# Redesigning a nanobody against an actinomycete N-acetyltransferase domain

The target was an N-acetyltransferase domain-containing protein from Actinomycetes: MGHAEALERFERANREFFARHVSDRGDEYFEQFEHGLAALAEENRSARSLFFVAVDSGGEVVARVNVYDIDQPERTELGFRVAEHAEGKGVTTRAVQAALQVAGTRGVGTVAARASTANVASQRVLEKCGFVGTGQAERPAGSSKDFVGYRKDL

The starting binder was a 124-residue nanobody: QVQLQESGGGLVQAGGSLRLSCTVSGRPRSRSTMGWFRQAAGKGREFVAAMFRYEGIAYHTDSVKGRFTISKDSAKNTMYLQMNSLKPEDTAVYYCAHLDWDNRSTGEEDYDNWGQGTQVTVSS

Modelled complex:
Amino acid sequence: MGHAEALERFERANREFFARHVSDRGDEYFEQFEHGLAALAEENRSARSLFFVAVDSGGEVVARVNVYDIDQPERTELGFRVAEHAEGKGVTTRAVQAALQVAGTRGVGTVAARASTANVASQRVLEKCGFVGTGQAERPAGSSKDFVGYRKDL
Amino acid sequence: QVQLQESGGGLVQAGGSLRLSCTVSGRPRSRSTMGWFRQAAGKGREFVAAMFRYEGIAYHTDSVKGRFTISKDSAKNTMYLQMNSLKPEDTAVYYCAHLDWDNRSTGEEDYDNWGQGTQVTVSS
Repeated sequence: MGHAEALERFERANREFFARHVSDRGDEYFEQFEHGLAALAEENRSARSLFFVAVDSGGEVVARVNVYDIDQPERTELGFRVAEHAEGKGVTTRAVQAALQVAGTRGVGTVAARASTANVASQRVLEKCGFVGTGQAERPAGSSKDFVGYRKDL
Repeated sequence: QVQLQESGGGLVQAGGSLRLSCTVSGRPRSRSTMGWFRQAAGKGREFVAAMFRYEGIAYHTDSVKGRFTISKDSAKNTMYLQMNSLKPEDTAVYYCAHLDWDNRSTGEEDYDNWGQGTQVTVSS
């Protein structure tokens, strides 16, 4: 919980930037932020997922990395986002690499990820972390964007 | 892949309460959205409420906000819709639905899987 306020600031400050690539979560997300964060913390405590933040020297959150469904072989998925001001500085690549190391020590064998075809920065991070593209772009239901799939064996 | 089964519908007097259940079989991804829609006789299916499944963060259509609450029990793979202060205009078949992505969606065409529906009838 020590990072909860910093995490909310991160999400609020970058809301428009994130909405360029994925649908905005709505005002309800922020109204219920502490509830949602408690749910993520419980998933982490119960070993169903891994939840990471990267912070700068001033204690501000600059990136999030989540590894979902680590207790379900072949269903494990990684998602991440980085503050606009911290983009292109290697922070996300290091955070994803650290998250993958932890997932591997927890016995995860394979991790999937999805990135918008328009989000070259995220695609580069995944490639730098050893993810390999899995096929053609697809448009998830409810999305205005095409996504490309990635996979990494750990 | 995900299969949905609603229960808990019935007849209730105006002002009363009812709780609907949606049991999810299969292994839904954490990054998914679960929703409730309803269809009154002679009308199309309309959005009621939904939840980002992982965080449990909910959003509602305006006409039910404050009266309906969506929640989950992860141990039983069950989503609930608590309906309070029911009105005759809430009479409808209620459907639960699943979207295999965590987008904020209110359009029925966005959801991939549907339950069979459960009837709620609110008498005056």

The site had three parts. On one side lay a helical stretch of the target, from Glu28 to Glu43, preceded by a loop carrying Ser23 and Arg25. In the middle, strands presented Phe51, Tyr68, Glu77 and Arg114, with Asp69 and Arg75 on loops nearby. A further loop ran from Glu138 to Gly142. The nanobody's CDR2 faced the helical side, CDR1 sat around Asp69 and Arg75, and CDR3 reached from Ser23 across to Gly142.

All structures and binding outcomes here were computed, and none has been measured. Each variant was built on the best design so far, called the template, and compared with it. Residues are numbered sequentially along each chain, without an antibody numbering scheme.

## Ser30→Thr/Glu55→Lys

Ser30→Thr/Glu55→Lys left the nanobody's predicted hold on the target looser. In CDR1, Thr30 kept the serine's hydrogen bonds to the target's Asp69 and added contacts with Glu43 and Tyr68. In CDR2, Glu55 had formed a salt bridge with the target's Arg25 and rested against Gly36 and Leu40. Lysine gave all that up and put a positive charge beside the arginine. The charge reversal is the likelier culprit, though the changes were not tested separately. The starting design remained the template.

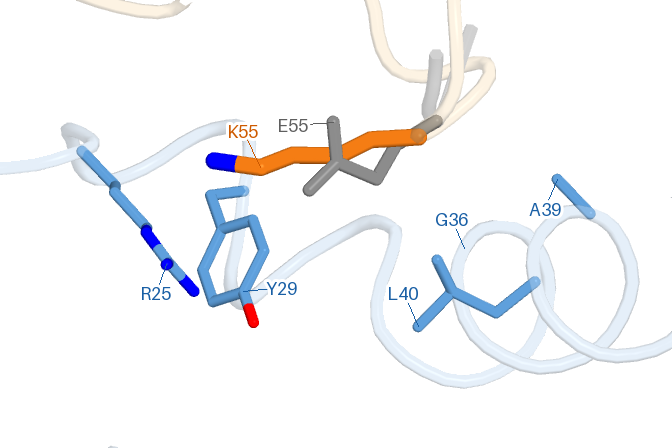
Glu55→Lys near the target's Arg25, Gly36 and Leu40, with the old side chain in gray, the new one in orange and target residues in blue. These views use one predicted model apiece and draw its polar contacts as dashes; the text follows the consensus of the predictions, so the two can differ.

## Arg27→Ala/Arg29→Gln/Ser30→Gln

With Arg27→Ala/Arg29→Gln/Ser30→Gln, the complex was predicted to form far less readily. In the template's CDR1, Arg27 had hydrogen-bonded to the target's Gln72 and, through backbone, to Arg75. Arg29 lay near Arg75, and Ser30 bonded to Asp69. The variant could not be placed reliably on the target, so its contacts are unknown. CDR1 seemed to matter for docking, but no single change could be blamed, and none was kept.

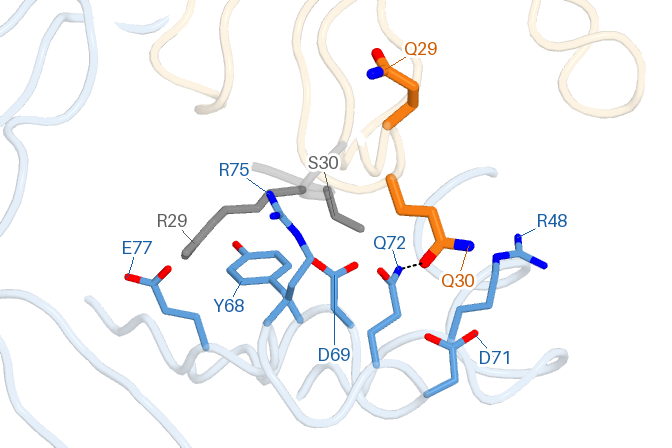
Ser30→Gln and Arg29→Gln, with the target's Asp69, Gln72, Arg75 and Glu77.

## Arg31→Phe/Ala58→Lys/Asn103→Gln

Honestly, the Arg31→Phe/Ala58→Lys/Asn103→Gln variant looked like a wash in the predictions. Phe31 leaned on the target's Tyr68 as the arginine had. It lost a salt bridge to Glu77 but also removed a positive charge from beside Arg114, and those effects may have cancelled. Lys58 kept the backbone hydrogen bond to the target's Gln32, while Gln103 still bonded to Ser23 but let go of Gly142. The template stayed as it was.

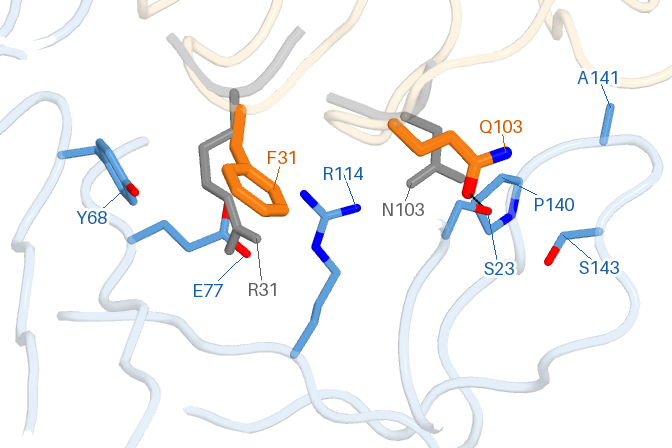
Asn103→Gln and Arg31→Phe, with the target's Ser23, Tyr68, Glu77 and Arg114.

## Gly56→Ala/Ala58→Pro/Tyr59→Phe

The Gly56→Ala/Ala58→Pro/Tyr59→Phe variant was predicted to bind about as well as the template. Ala56 made a backbone hydrogen bond to the target's His35, which glycine had only grazed. Pro58, which has no backbone NH to donate, replaced the hydrogen bond to Gln32 with packing. Phe59 drew away from the target's Glu28, which lost its salt bridge to the binder's Arg104 but picked up His60 and Lys65. Contacts were reshuffled for no net gain, and the changes were dropped.

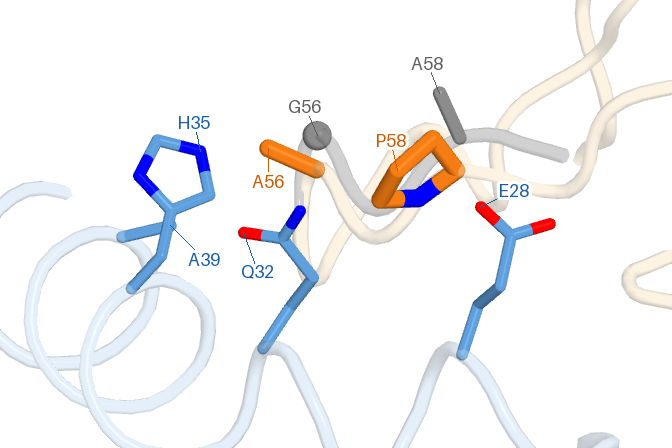
Ala58→Pro and Gly56→Ala beside the target's Glu28, Gln32 and His35.

## Tyr54→Leu

Tyr54→Leu tightened the modelled grip on the target. The CDR2 tyrosine had sat among the target's Leu40, Glu43, Ser49 and Tyr68. Leucine held on to Leu40, Glu43 and Tyr68, and exchanged the polar Ser49 for the ring of Phe51. A compact, branched hydrocarbon probably suits this largely greasy patch better than a long ring tipped with a hydroxyl. CDR3 also adjusted, moving its contacts from the target's Gly142 to Ala141. This variant became the template.

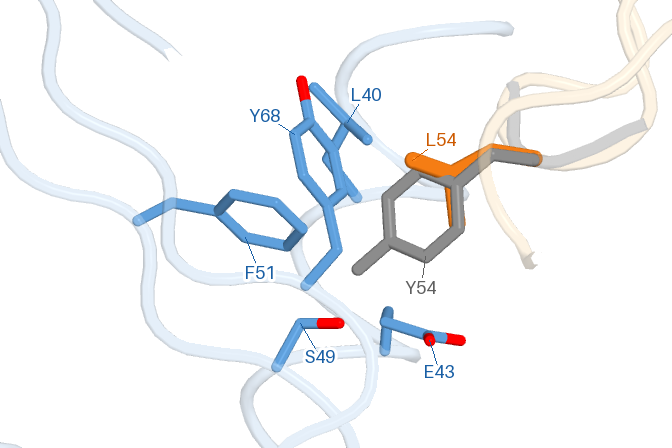
Tyr54→Leu among the target's Leu40, Glu43, Ser49, Phe51 and Tyr68.

## Asp112→Arg

After Asp112→Arg, the complex was expected to form about as readily as before. The CDR3 aspartate had been close to the target's Glu138, so reversing its charge could in principle have turned repulsion into attraction. The arginine, however, found no lasting partner. Charges at the edge of an interface are often screened by water, which may be why it made so little difference. Asp112 stayed.

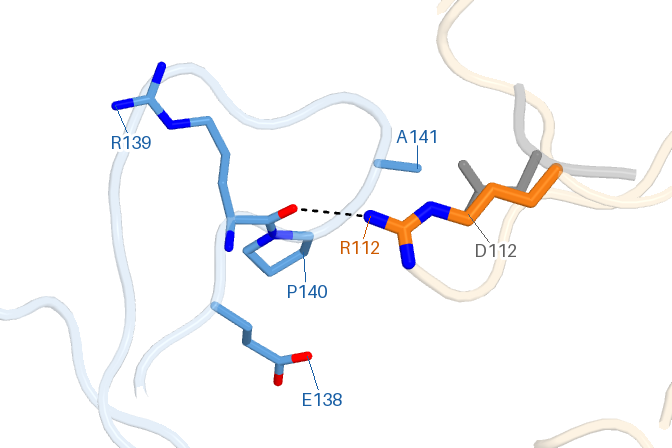
Asp112→Arg near the target's loop from Glu138 to Ala141.

## Arg29→Leu

Arg29→Leu looked like a large step backward in predicted binding. In the current template, Arg29 formed a salt bridge with the target's Glu77, while lying close to Arg75 and Arg114. Leucine removed that crowding of positive charges, but it also removed the bridge, and no dependable binding arrangement emerged. The attraction to Glu77 apparently outweighed the repulsion, and a hydrocarbon had little to offer such a charged patch. Arg29 was retained.

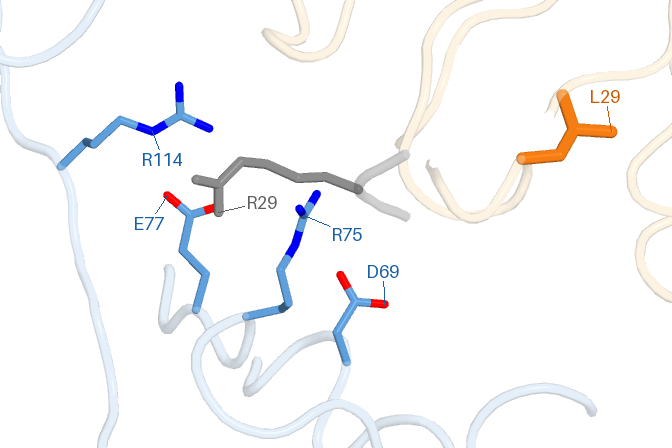
Arg29→Leu, laid onto the earlier design's pose, with the target's Asp69, Arg75, Glu77 and Arg114.

## Ala58→Thr/Asn103→Val

The Ala58→Thr/Asn103→Val variant was computed to be a stronger binder than the template. Thr58 made the same backbone hydrogen bond to the target's Gln32 as alanine. In CDR3, Asn103 had hydrogen-bonded to Ser23 and the backbone of Ala141, whereas valine simply nestled against Ser23. Losing hydrogen bonds does not explain a gain, although valine is cheaper to strip of water than an amide and may have steadied the loop. Both changes were carried forward.

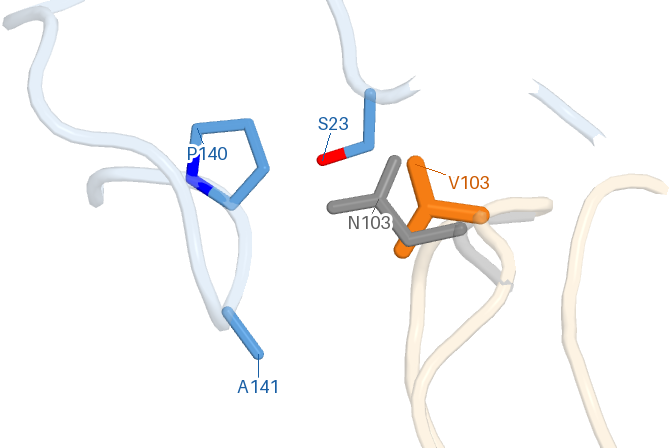
Asn103→Val beside the target's Ser23, Pro140 and Ala141.

## Phe52→Thr/Thr58→Ala/Arg104→Pro

Phe52→Thr/Thr58→Ala/Arg104→Pro made the predicted hold tighter. Phe52 and Arg104 had both pressed on the target's Arg25, and Arg104 had also formed a salt bridge with Glu28. Neither replacement kept steady contact with the target, and the binder's Glu55 lost its bridge to Arg25 as well. Instead, Val103 packed against Arg25 and Tyr59 hydrogen-bonded to its backbone. Position 58, now alanine again, still bonded to Gln32.

Clearing out bulky side chains may have let the Arg25 loop settle against the binder, and proline may have stiffened CDR3. Their shares could not be separated, and all three changes entered the template.

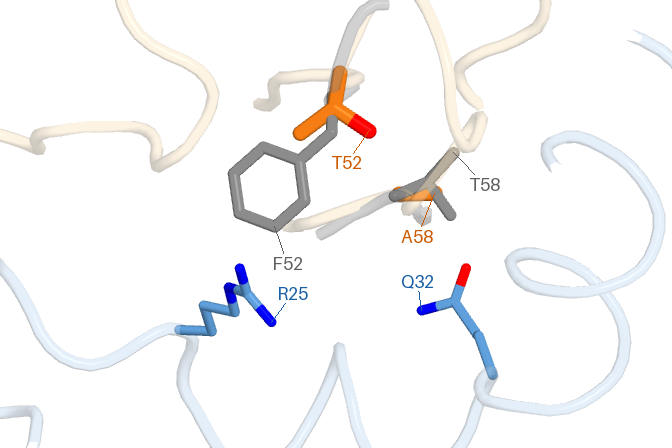
Thr58→Ala and Phe52→Thr, with the target's Arg25 and Gln32.

## Leu54→Tyr/Leu99→Val

With Leu54→Tyr/Leu99→Val, the modelled complex formed far less readily. Restoring tyrosine reversed the earlier exchange, so position 54 touched the target's Ser49 and lost Phe51. In CDR3, Val99 still met Ala141 as leucine had, while Trp101 left the target's Val22 and gained Phe147. The result agreed with the preference for leucine at 54, though the shorter side chain at 99 may have added to the loss. Both leucines stayed.

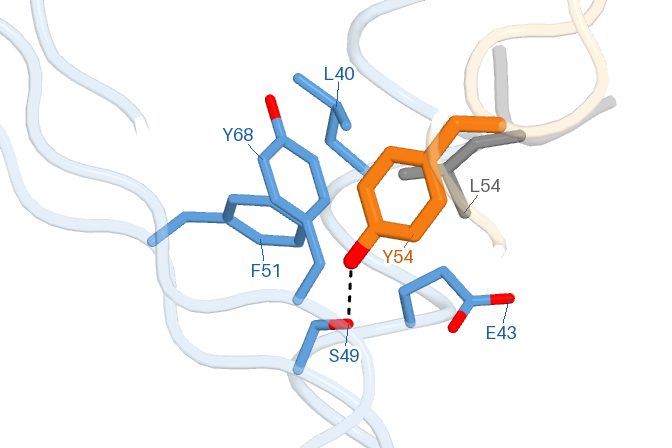
Leu54→Tyr among the target's Leu40, Glu43, Ser49, Phe51 and Tyr68.

## Glu55→Arg/Ile57→Leu/Tyr59→Trp

By prediction, Glu55→Arg/Ile57→Leu/Tyr59→Trp looked like a major setback. Arg55 touched the target's Ala39 and Leu40, where glutamate had covered Gly36 and Leu40. Ile57 had lain against Glu28, Tyr29 and Gln32, but leucine slid along to Gln32, His35 and Gly36. Trp59 kept the tyrosine's contacts and reached Tyr29.

Elsewhere, the binder's Leu54 came off Phe51 and Val103 came off Ser23. The reshaped CDR2 may have fitted the helical surface too poorly to keep its neighbours seated. The template was unchanged.

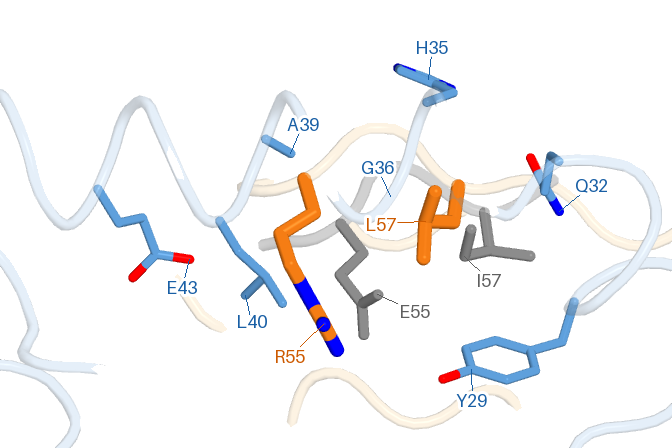
Glu55→Arg and Ile57→Leu along the target's Tyr29, Gln32, His35, Gly36, Ala39 and Leu40.

## Arg29→Ser/Ala58→Thr/Leu99→Gly

The Arg29→Ser/Ala58→Thr/Leu99→Gly variant was a weaker binder in the calculations. Serine was too short to replace the arginine's salt bridge to the target's Glu77, and only brushed Asp69 and Arg75. Gly99 gave up the packing on Ala141, which the binder's Trp101 took over while leaving Val22. Thr58 added a hydrogen bond to Gln32, evidently too little to compensate. The lost bridge fitted the earlier results at 29, but Gly99 could share the blame. Nothing was carried forward.

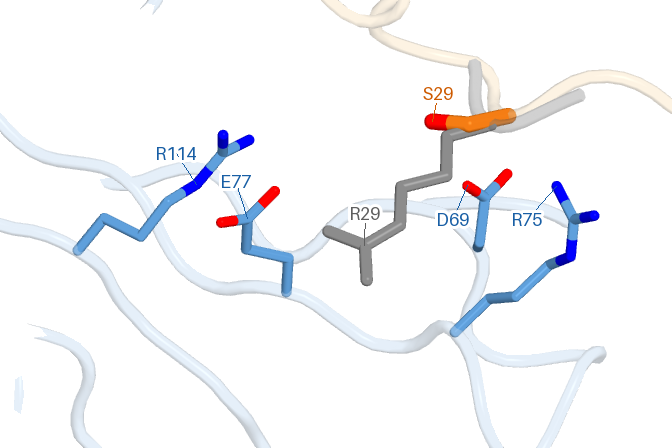
Arg29→Ser near the target's Asp69, Arg75, Glu77 and Arg114.

## Leu54→Tyr/Glu55→Phe/Ile57→Asn

Leu54→Tyr/Glu55→Phe/Ile57→Asn left the predicted hold much looser. The nanobody shifted on the target, with Tyr54 and Phe55 both against Phe51 and Tyr68 and neither touching Leu40. Asn57 made no stable contact where isoleucine had met Glu28, Tyr29 and Gln32. The binder's Ser30, Tyr59 and Leu99 also lost contacts, while Arg29 and Arg31 gained some at Arg114. Adjacent rings competing for one patch, with no grip at 57, plausibly pulled CDR2 out of place. The variant was set aside.

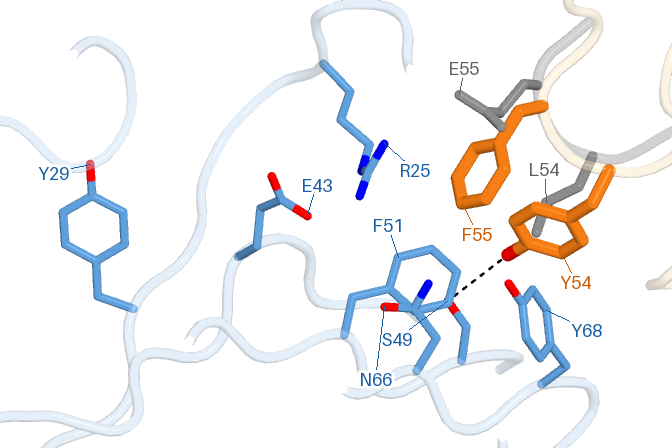
Leu54→Tyr and Glu55→Phe, with the target's Glu43, Ser49, Phe51 and Tyr68.

## Ile57→Thr

With Ile57→Thr, the complex was predicted to form less readily. Threonine branches like isoleucine and still touched the target's Glu28 and Gln32, but it no longer reached Tyr29. As this was the only change, it suggests that the longer, nonpolar side chain was valuable for covering that aromatic residue. Ile57 was kept.

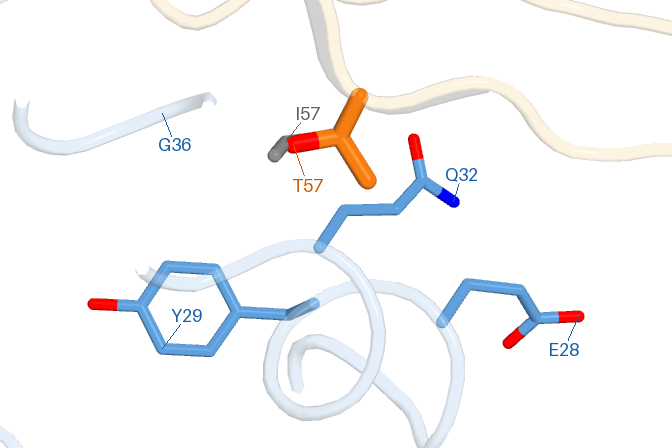
Ile57→Thr against the target's Glu28, Tyr29, Gln32 and Gly36.

## Gly56→Ala

Gly56→Ala looked like a step backward for computed binding. Both residues only skimmed the target's Gln32, and the His35 hydrogen bond seen earlier with alanine did not appear. Farther away, the binder's Asp110 lost touch with Ala141. The local contacts do not explain the result. Glycine may allow a backbone shape that this CDR2 prefers, with the cost of alanine masked in the earlier combination. Gly56 stayed.

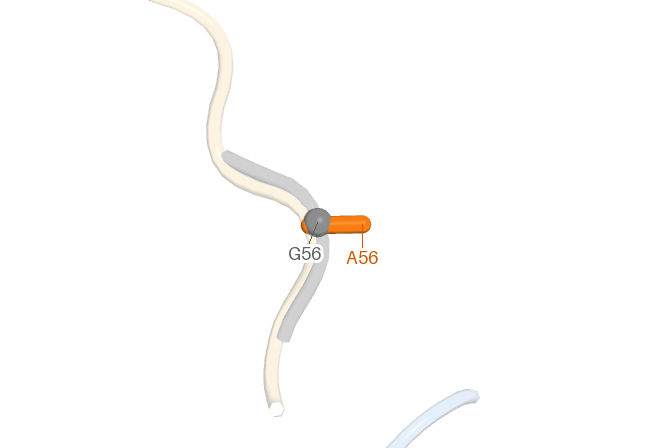
Gly56→Ala, with no target residue close enough to be drawn.

## Arg27→Tyr/Asp100→Phe/Asp110→Asn

The Arg27→Tyr/Asp100→Phe/Asp110→Asn variant was modelled as a roughly equivalent binder. Tyr27 packed on the target's Arg75, removing a like-charge pairing but losing a backbone hydrogen bond. Phe100 kept the backbone bond to Arg114 without the aspartate's repulsion from Glu138. Asn110 still touched Ala141 but no longer bonded to Gly142. Small gains and losses seem to have balanced, and the template stood.

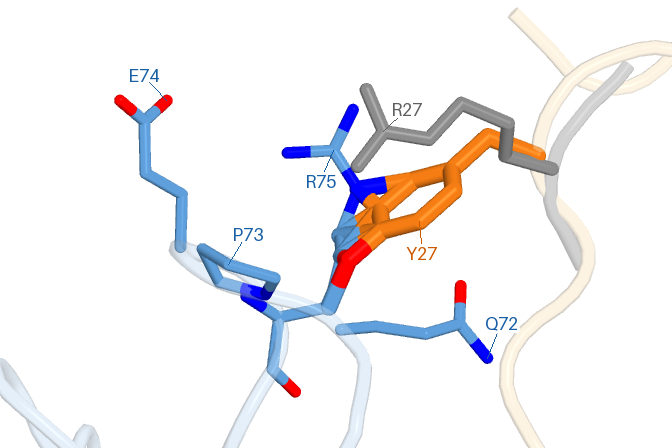
Arg27→Tyr beside the target's Gln72, Pro73, Glu74 and Arg75.

## The resulting design

The best design overall carried Phe52→Thr/Tyr54→Leu/Asn103→Val/Arg104→Pro, with position 58 back at its original alanine. It was predicted to bind far better than the starting nanobody, and its interface was modelled with confidence.

Its sequence was: QVQLQESGGGLVQAGGSLRLSCTVSGRPRSRSTMGWFRQAAGKGREFVAAMTRLEGIAYHTDSVKGRFTISKDSAKNTMYLQMNSLKPEDTAVYYCAHLDWDVPSTGEEDYDNWGQGTQVTVSS

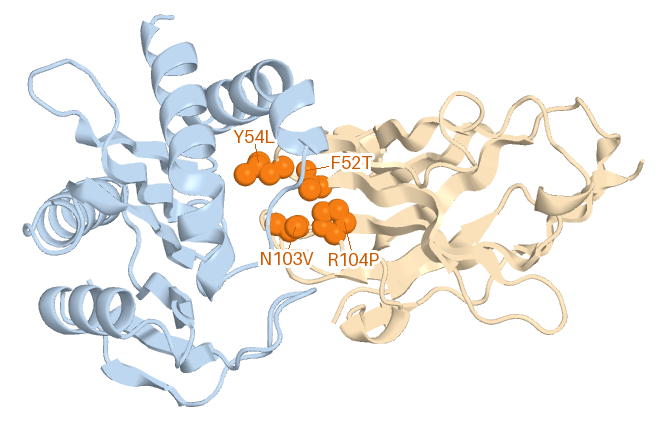
The whole final complex, with the target in pale blue, the binder in pale orange and the side chains that differ from the start as orange spheres.

## What this target wants from a binder

The predictions favor well-fitted aliphatic side chains in CDR2: leucine at 54 against the target's Leu40, Phe51 and Tyr68, and isoleucine at 57, long enough to reach Tyr29. Between them, they favor keeping Glu55 and Gly56. Position 58 bonds to Gln32 through its backbone and appears tolerant.

In CDR1, the clearest preference is for arginine at 29, paired with the target's Glu77 despite the arginines nearby. Ser30 supports it by bonding to Asp69. Around the target's Ser23 and Arg25, the models favor Val103 together with Thr52 and Pro104, leaving Tyr59 to bond to the Arg25 backbone. Leu99 and Trp101 cover Ala141, Pro140 and Arg114, though neither was tested alone.

The changes to avoid, by these predictions, are an uncharged residue at 29, tyrosine at 54, alanine at 56 and a small polar residue at 57. Positive or aromatic residues at 55 and shorter ones at 99 also call for caution, having appeared only in combinations predicted to bind more weakly. Removing like-charge pairs at the rim brought no computed gain, and an added hydrogen bond was no guarantee of one.